# Reworking a minibinder against At3g16190

The target was the probable inactive nicotinamidase At3g16190 of flowering plants, possibly a single domain of it: MAERWRNTALLVIDMQNDFIEEGAVTQVKGGKSIVPNVIRVVELARQRGILVIWVVREHDRQGRDVELFRRHNYSSEKVGPVIKGTVGAELVDGLMINEEDDYKIVKTRFSAFFSTNLHSFLQTSGVTKLVIAGVQTPNCIRQTVFDAVALDYPNVTVITDATAAATPEIHTANILDMKNIGVKTPTLHEWSEELA

The starting design was a 90-residue helical minibinder: MDERAREFLERLRIHFEYFVRNSEHDRKDIPMLVKVVLKEAFEEFPDFSPEEIDELVDEVFEIFLSLGDEMGFTEEELKEMFRKALKKLQ

Computed backbone of the complex, before any changes:
Amino acid sequence: MAERWRNTALLVIDMQNDFIEEGAVTQVKGGKSIVPNVIRVVELARQRGILVIWVVREHDRQGRDVELFRRHNYSSEKVGPVIKGTVGAELVDGLMINEEDDYKIVKTRFSAFFSTNLHSFLQTSGVTKLVIAGVQTPNCIRQTVFDAVALDYPNVTVITDATAAATPEIHTANILDMKNIGVKTPTLHEWSEELA
Amino acid sequence: MDERAREFLERLRIHFEYFVRNSEHDRKDIPMLVKVVLKEAFEEFPDFSPEEIDELVDEVFEIFLSLGDEMGFTEEELKEMFRKALKKLQ
Repeated sequence: MAERWRNTALLVIDMQNDFIEEGAVTQVKGGKSIVPNVIRVVELARQRGILVIWVVREHDRQGRDVELFRRHNYSSEKVGPVIKGTVGAELVDGLMINEEDDYKIVKTRFSAFFSTNLHSFLQTSGVTKLVIAGVQTPNCIRQTVFDAVALDYPNVTVITDATAAATPEIHTANILDMKNIGVKTPTLHEWSEELA
Repeated sequence: MDERAREFLERLRIHFEYFVRNSEHDRKDIPMLVKVVLKEAFEEFPDFSPEEIDELVDEVFEIFLSLGDEMGFTEEELKEMFRKALKKLQ
């Protein structure tokens, strides 16, 4: 294990069928294209002994726990996105939780930190370095990253071609905002070479 | 005991007490924390002799045990969690 990756966790955010696959109501249009890169980031993290944390959104069938602006998507007649136990809430093909080594966080809001035990788990685990992949850059990625900076994580990294938004313009603008608050924004290639 | 190890244990004690008492956690979180904390201990102190690492592991165990009742785990359950985690590290 390389000393550089000591105290590091990878957060893989919202790489679920209802956010990625074509035809899904809540599809992030740039999301499908990054799936190969997210698979590679997870492989590298495991090779480096980095703790992999799967951050997923799962909602009650009646939408009792969704944000107000989304609640209209859930009723007895509508199957809303990422309902717990459905295929839509499952990770996309090629991404699989290692039940022995990985940790899973379920969230119902944008930030992985909001109303979850993530921060306390990371503090107990001695994690000080966060690497972020997934979707989508202006929402779940953004609020998670801004919370991490606000919580004084000294090393926050967003892998730019393993994160995505609906358009390149939205993605680039949000990456710039994150960079301006001290977040590292390497490509997958650049990140893969940091210990080579 | 080495000062670096003492600092590691103090940080662990503070954060683990907070995790158990002040955060929402699931019973399944504890085996994962045992694995991650022990892995960290072996990685932070690669220069420790077998005796030194055993002493450190014993101190980590005592921290988890001190909150066993609040977590709903017996000493025997914690011993088994530690045994499983150590088997993978050694």

All structures and binding changes came from a computational model assessing predicted interfaces, not from measurement.

The binder's first two helices lay against a target helix, with binder His15, Phe16, Phe19 and Leu33 covering the stretch from target Asn117 to Thr124. Binder Asp29, Met32, Lys35 and Lys88 met the target's acidic loop (Glu100 to Asp102) and adjoining Tyr103. Further along helix 2, binder glutamates reached target Arg6 and Asn7. This design was the first template.

## 1. K39H/E43Q/E44K

Binder Lys39 hydrogen-bonded to the backbone of target Gly49, while Glu43 and Glu44 lay against target Arg6, Glu44 forming a salt bridge. The modelled interaction got weaker. His39 made no lasting contact and Lys44 only grazed Arg6, although Gln43 gained a backbone hydrogen bond there. Losing the Gly49 bond and reversing a charge beside arginine may both have hurt.

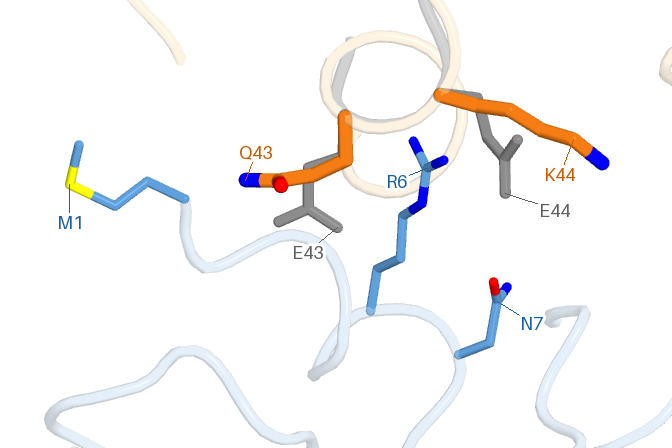
E43Q/E44K near target Met1, Arg6 and Asn7, with old side chains gray, new ones orange and target residues blue. These views use one predicted model apiece and draw its polar contacts as dashes; the text follows the consensus of the predictions, so the two can differ.

## 2. M32L/V36N

In binder helix 2, Met32 touched target Asp101, Asp102, Tyr103 and Phe121, and Val36 touched target Leu51 and Ser125. This mutant was a better predicted binder and became the template. Leu32 kept all its neighbours but Asp102, Asn36 added a hydrogen bond to Ser125, and binder Lys35 gained a salt bridge to Asp101. The new polar pairings plausibly outweighed hydrogen bonds lost elsewhere, though neither replacement was tested alone.

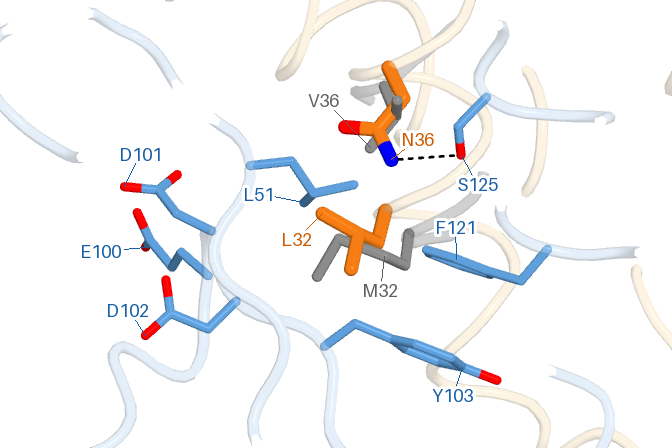
M32L/V36N among target Leu51, Asp101, Tyr103, Phe121 and Ser125.

## 3. E43Q/K88R

Binder Glu43 rested against target Arg6, and Lys88, in helix 4, formed salt bridges with target Glu100 and Asp101. Predicted binding was essentially unchanged, so the template stayed. Arg88 kept both bridges and Gln43 remained on Arg6 with a backbone hydrogen bond, suggesting that either positive side chain could serve the acidic loop.

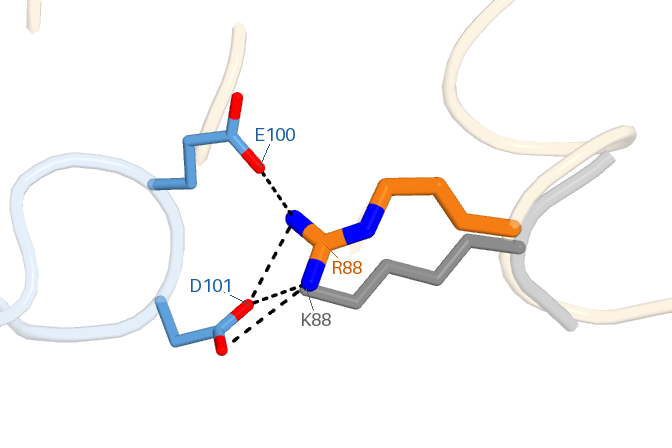
K88R beside target Glu100 and Asp101.

## 4. H15N/S23T/E40D

Binder His15 contacted target Gln123 and Thr124, Ser23 touched target Asn117, and Glu40 only brushed target Asn7, Ser125 and Gly126. By the model, the mutant was more likely to bind, and all three replacements entered the template. Asn15 added a hydrogen bond to the Gln123 backbone, Asp40 made one to Asn7, and Thr23 stayed against Asn117. The smaller side chains at 15 and 40 may have placed their polar groups more suitably.

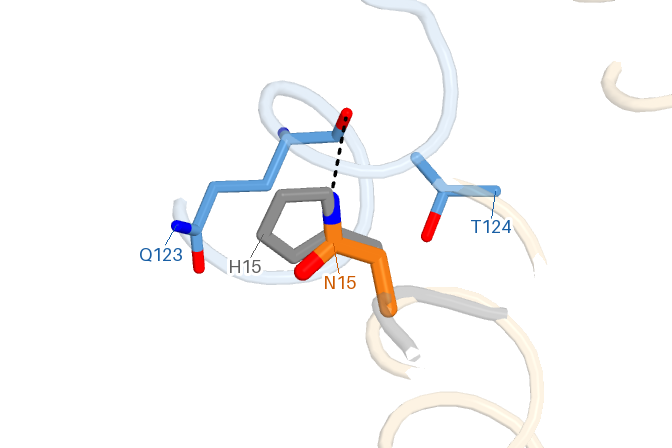
H15N beside target Gln123 and Thr124.

## 5. L12Q/K35D

Binder Leu12 lightly touched target Thr124, and Lys35 paired with target Asp101. The result was a far poorer predicted binder, and the model could not place it reliably. Aspartate facing the acidic loop might have been repelled, but no dependable contacts were available to support that.

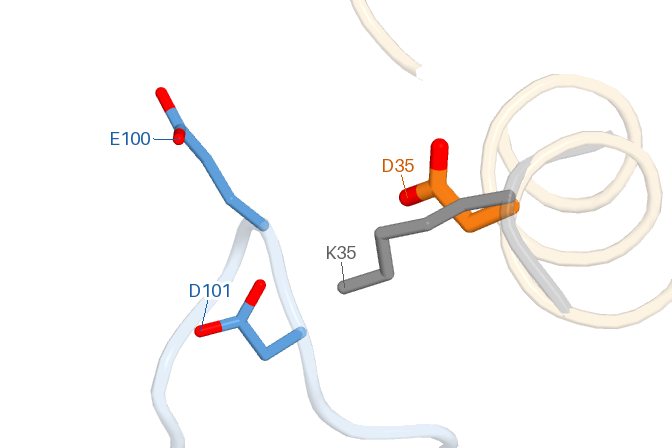
K35D, overlaid on the template's pose, near target Glu100 and Asp101.

## 6. N15Q/L32Y/K88R

Binder Asn15 bonded to the target's Gln123 backbone, Leu32 sat against its Asp101, Tyr103 and Phe121, and Lys88 bridged to its acidic loop. The modelled interaction became much weaker. Gln15 lost that bond, while Tyr32 left Asp101 and reached target Asp102 and the Glu99 backbone. Arg88 kept its bridges and had been tolerated in mutant 3, so extra length at 15 or bulk at 32 seemed the likelier cause.

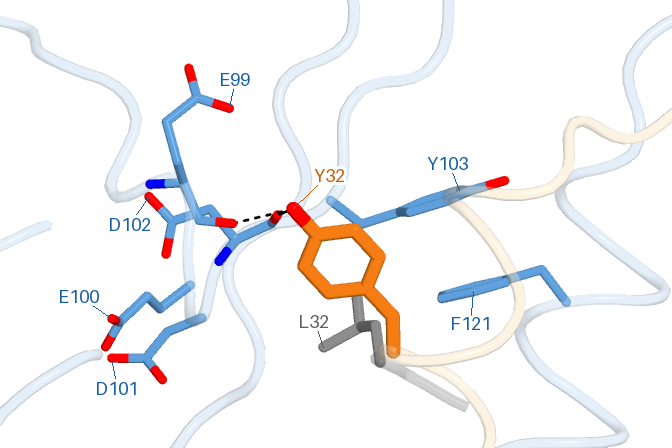
L32Y among target Glu99, Asp102, Tyr103 and Phe121.

## 7. F19M/E43R/K88E

Binder Phe19 covered target Asn117, Ser120 and Phe121, Glu43 met target Arg6, and Lys88 paired with the acidic loop. The model rated this mutant much less likely to bind. Met19 retained only Ser120, and Glu88 put negative charge beside target Glu100 and Asp101, while Arg43 kept the Arg6 contacts. Reduced packing and charge repulsion probably combined.

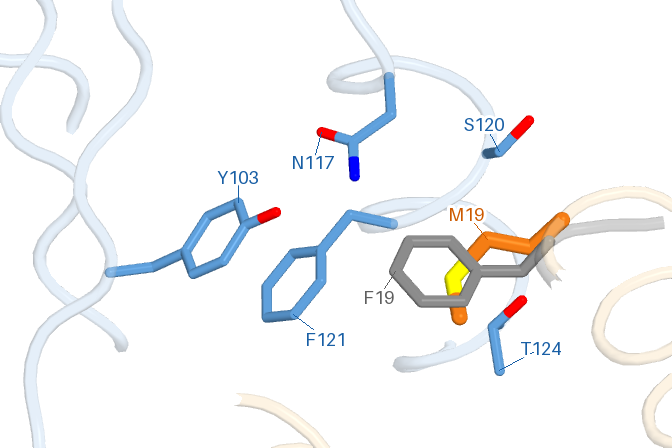
F19M facing target Asn117, Ser120 and Phe121.

## 8. N15Y/D29F/E43Y

Binder Asn15, Asp29 and Glu43 made hydrogen bonds with target Gln123, Tyr103 and Arg6, respectively. With aromatic rings in their place, predicted binding weakened. Each ring still touched the old partner, but those bonds disappeared, as did those from binder Glu24 and Lys39. New contacts elsewhere apparently did not compensate.

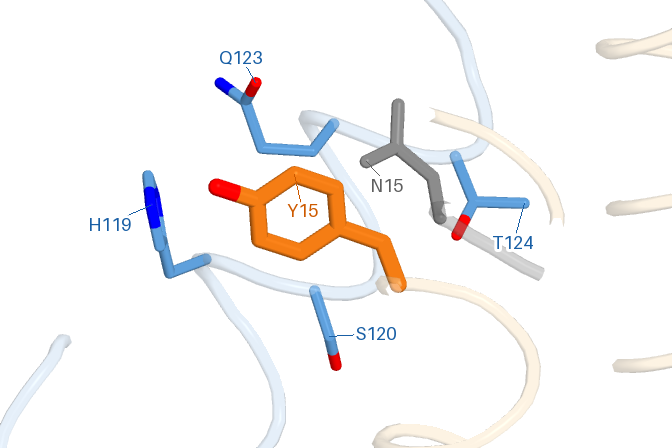
N15Y near target His119, Ser120, Gln123 and Thr124.

## 9. L32M/K35A

Binder Leu32 lay against target Asp101, Tyr103 and Phe121, and Lys35 formed a salt bridge with Asp101. This pair of replacements gave a poorer predicted binder. Met32 recovered its starting contacts, whereas Ala35 had no lasting partner. The missing bridge was a plausible cause, though the return to methionine could also have contributed.

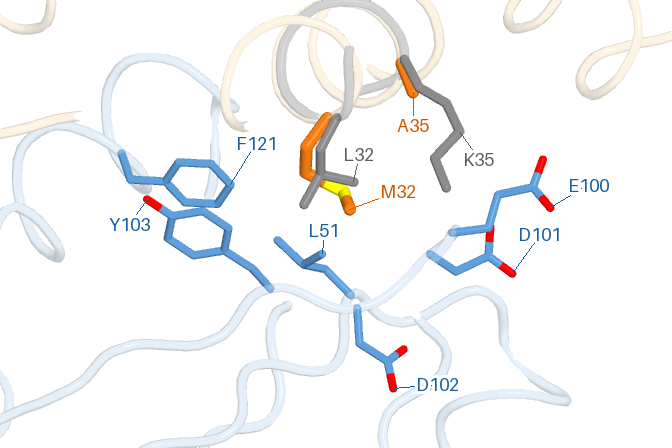
L32M/K35A near target Asp101, Asp102, Tyr103 and Phe121.

## 10. F19Q/D29V/D40H

Binder Phe19 rested on the target helix, while Asp29 and Asp40 hydrogen-bonded to target Tyr103 and Asn7. The modelled interaction weakened sharply. Gln19 bonded to target Thr124 but left Asn117 and Phe121. Val29 touched Tyr103 and Phe121 without a hydrogen bond, and His40 still bonded to Asn7. As in mutant 7, a flexible chain seemed a poor substitute for the broad ring at 19, though the lost Tyr103 bond may also have mattered.

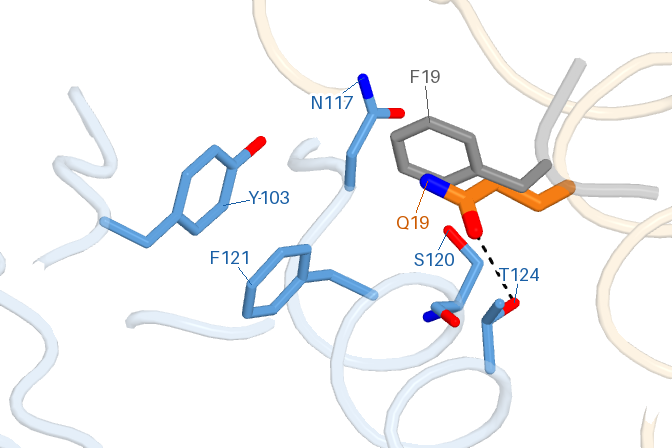
F19Q near target Asn117, Ser120, Phe121 and Thr124.

## 11. K35Y/E43R

Binder Lys35 paired with target Asp101, and Glu43 had a backbone hydrogen bond with target Arg6. Binding became far less likely, by the model. Tyr35 found no steady partner, Arg43 touched Arg6 without the bond, and binder Lys88 lost its bridge to target Glu100. A looser hold on the acidic loop, together with adjacent arginines, could explain the drop.

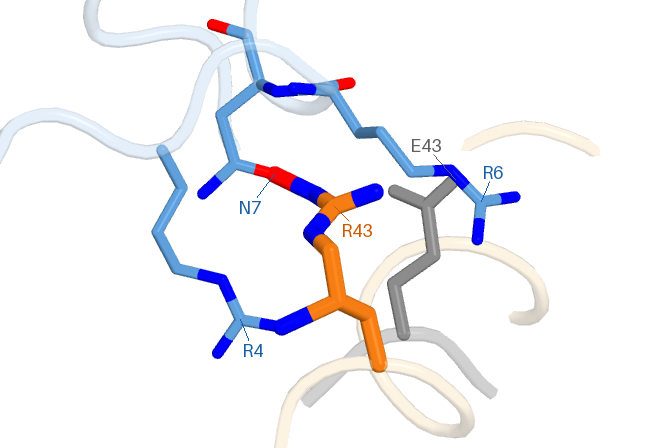
E43R near target Arg4, Arg6 and Asn7.

## 12. L33V/N36Y/K88Q

Binder Leu33 touched target Phe121 and Thr124, Asn36 bonded to target Ser125, and Lys88 bridged to the acidic loop. The mutant was a much poorer predicted binder. Val33 lost Thr124, and Tyr36 traded Ser125 for target Leu51, Phe121 and the Asp101 backbone. Gln88 offered only a hydrogen bond to target Glu100. Binder Asn15 also lost its hydrogen bonds, suggesting that the redistributed bulk disturbed helix 1's seating.

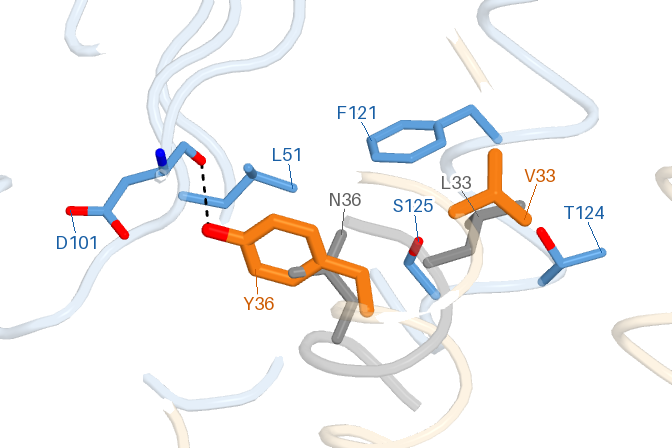
L33V/N36Y among target Leu51, Asp101, Phe121, Thr124 and Ser125.

## 13. F16Y/E24L

Binder Phe16 touched target Thr124, and Glu24, in a loop, made a backbone hydrogen bond with target Asn117. Predicted binding fell steeply. Tyr16 and Leu24 preserved both interactions, so the contacts did not explain the result.

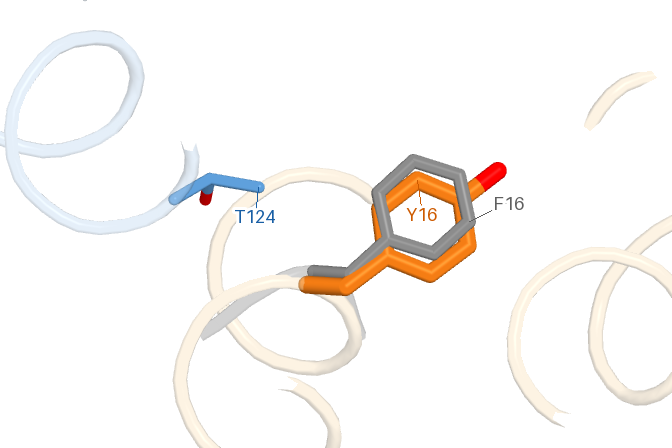
F16Y beside target Thr124.

## 14. N36Y/K88Y

Binder Asn36 bonded to target Ser125, and Lys88 paired with target Glu100 and Asp101. The modelled interaction was far weaker, with no trustworthy placement of the binder. As in mutant 12, bulk at 36 and lost charge at 88 were both suspects and could not be separated.

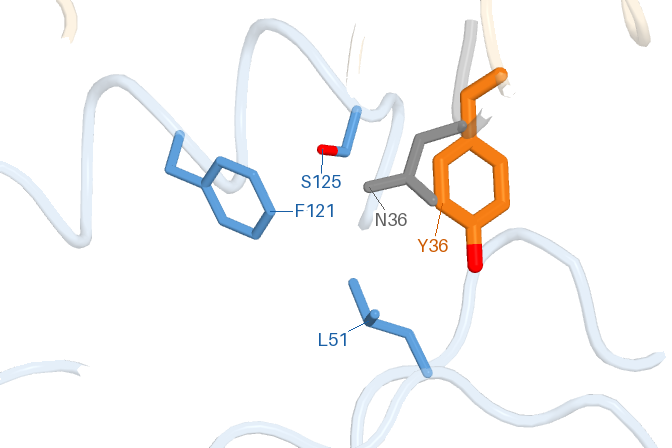
N36Y with target Leu51, Phe121 and Ser125.

## 15. N15H/E44T/K88R

Binder Asn15 engaged target Gln123 and Thr124, Lys88 met the acidic loop, and Glu44 no longer had a steady partner. By the model, this mutant was much less likely to bind. His15 lost the Gln123 backbone bond and the packing against Thr124, and binder Phe19 left target Asn117. Thr44 skimmed target Arg6, and Arg88 kept its bridges. Position 15 was the likeliest cause, although threonine might also have unsettled helix 2.

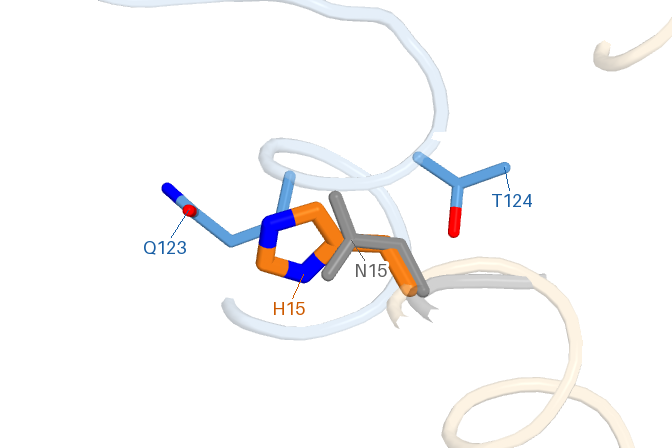
N15H beside target Gln123 and Thr124.

## 16. E24W/D29N

Binder Glu24 had a backbone hydrogen bond with target Asn117, and Asp29 bonded to target Tyr103. A far poorer predicted binder resulted. Trp24 lost steady contact, and Asn29 touched Tyr103 without bonding. The bulky ring may have displaced the loop, and an amide is generally a weaker acceptor than a carboxylate.

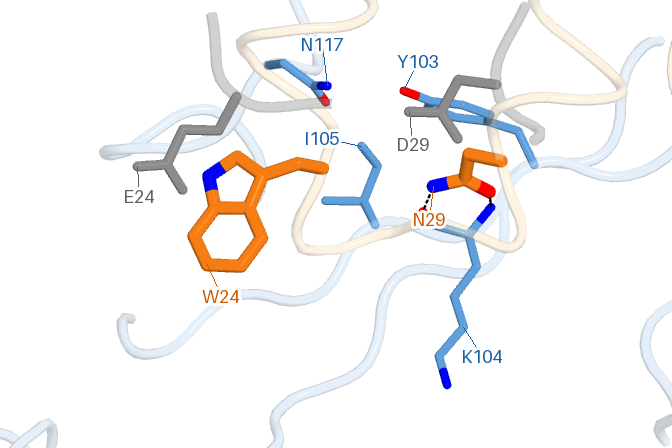
E24W/D29N near target Tyr103, Lys104, Ile105 and Asn117.

## The resulting design and the target's preferences

Mutant 4 was the best overall and a far better predicted binder than the start, carrying H15N/S23T/M32L/V36N/E40D: MDERAREFLERLRINFEYFVRNTEHDRKDIPLLVKNVLKDAFEEFPDFSPEEIDELVDEVFEIFLSLGDEMGFTEEELKEMFRKALKKLQ

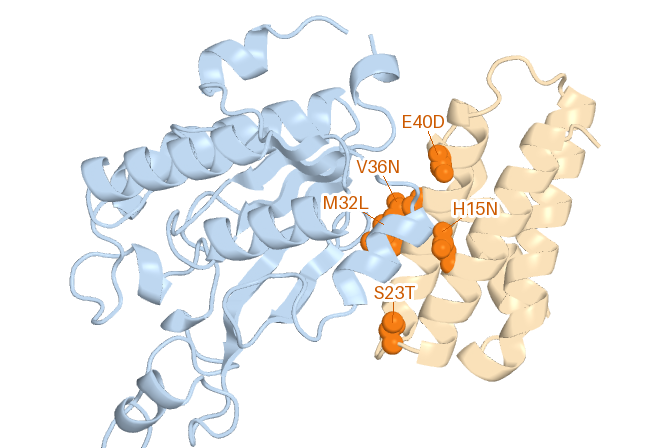
The final complex, with the target pale blue, the binder pale orange and the replaced side chains as orange spheres.

Because replacements came in groups, preferences at single positions remained inferences. The predictions favored a hydrophobic centre of binder Phe19, Leu32 and Leu33 around target Phe121. Around it they favored short hydrogen-bonding side chains: binder Asn15 for the target's Gln123 backbone, Asp29 for its Tyr103, Asn36 for its Ser125 and Asp40 for its Asn7. The target's acidic loop was best met by positive charge, with lysine at binder position 35 and lysine or arginine at 88.

The predictions disfavored mutants that removed or reversed those positive charges, gave up the ring at 19, placed hydrophobic residues at 24, or put aromatic bulk at 15, 29, 32 or 36.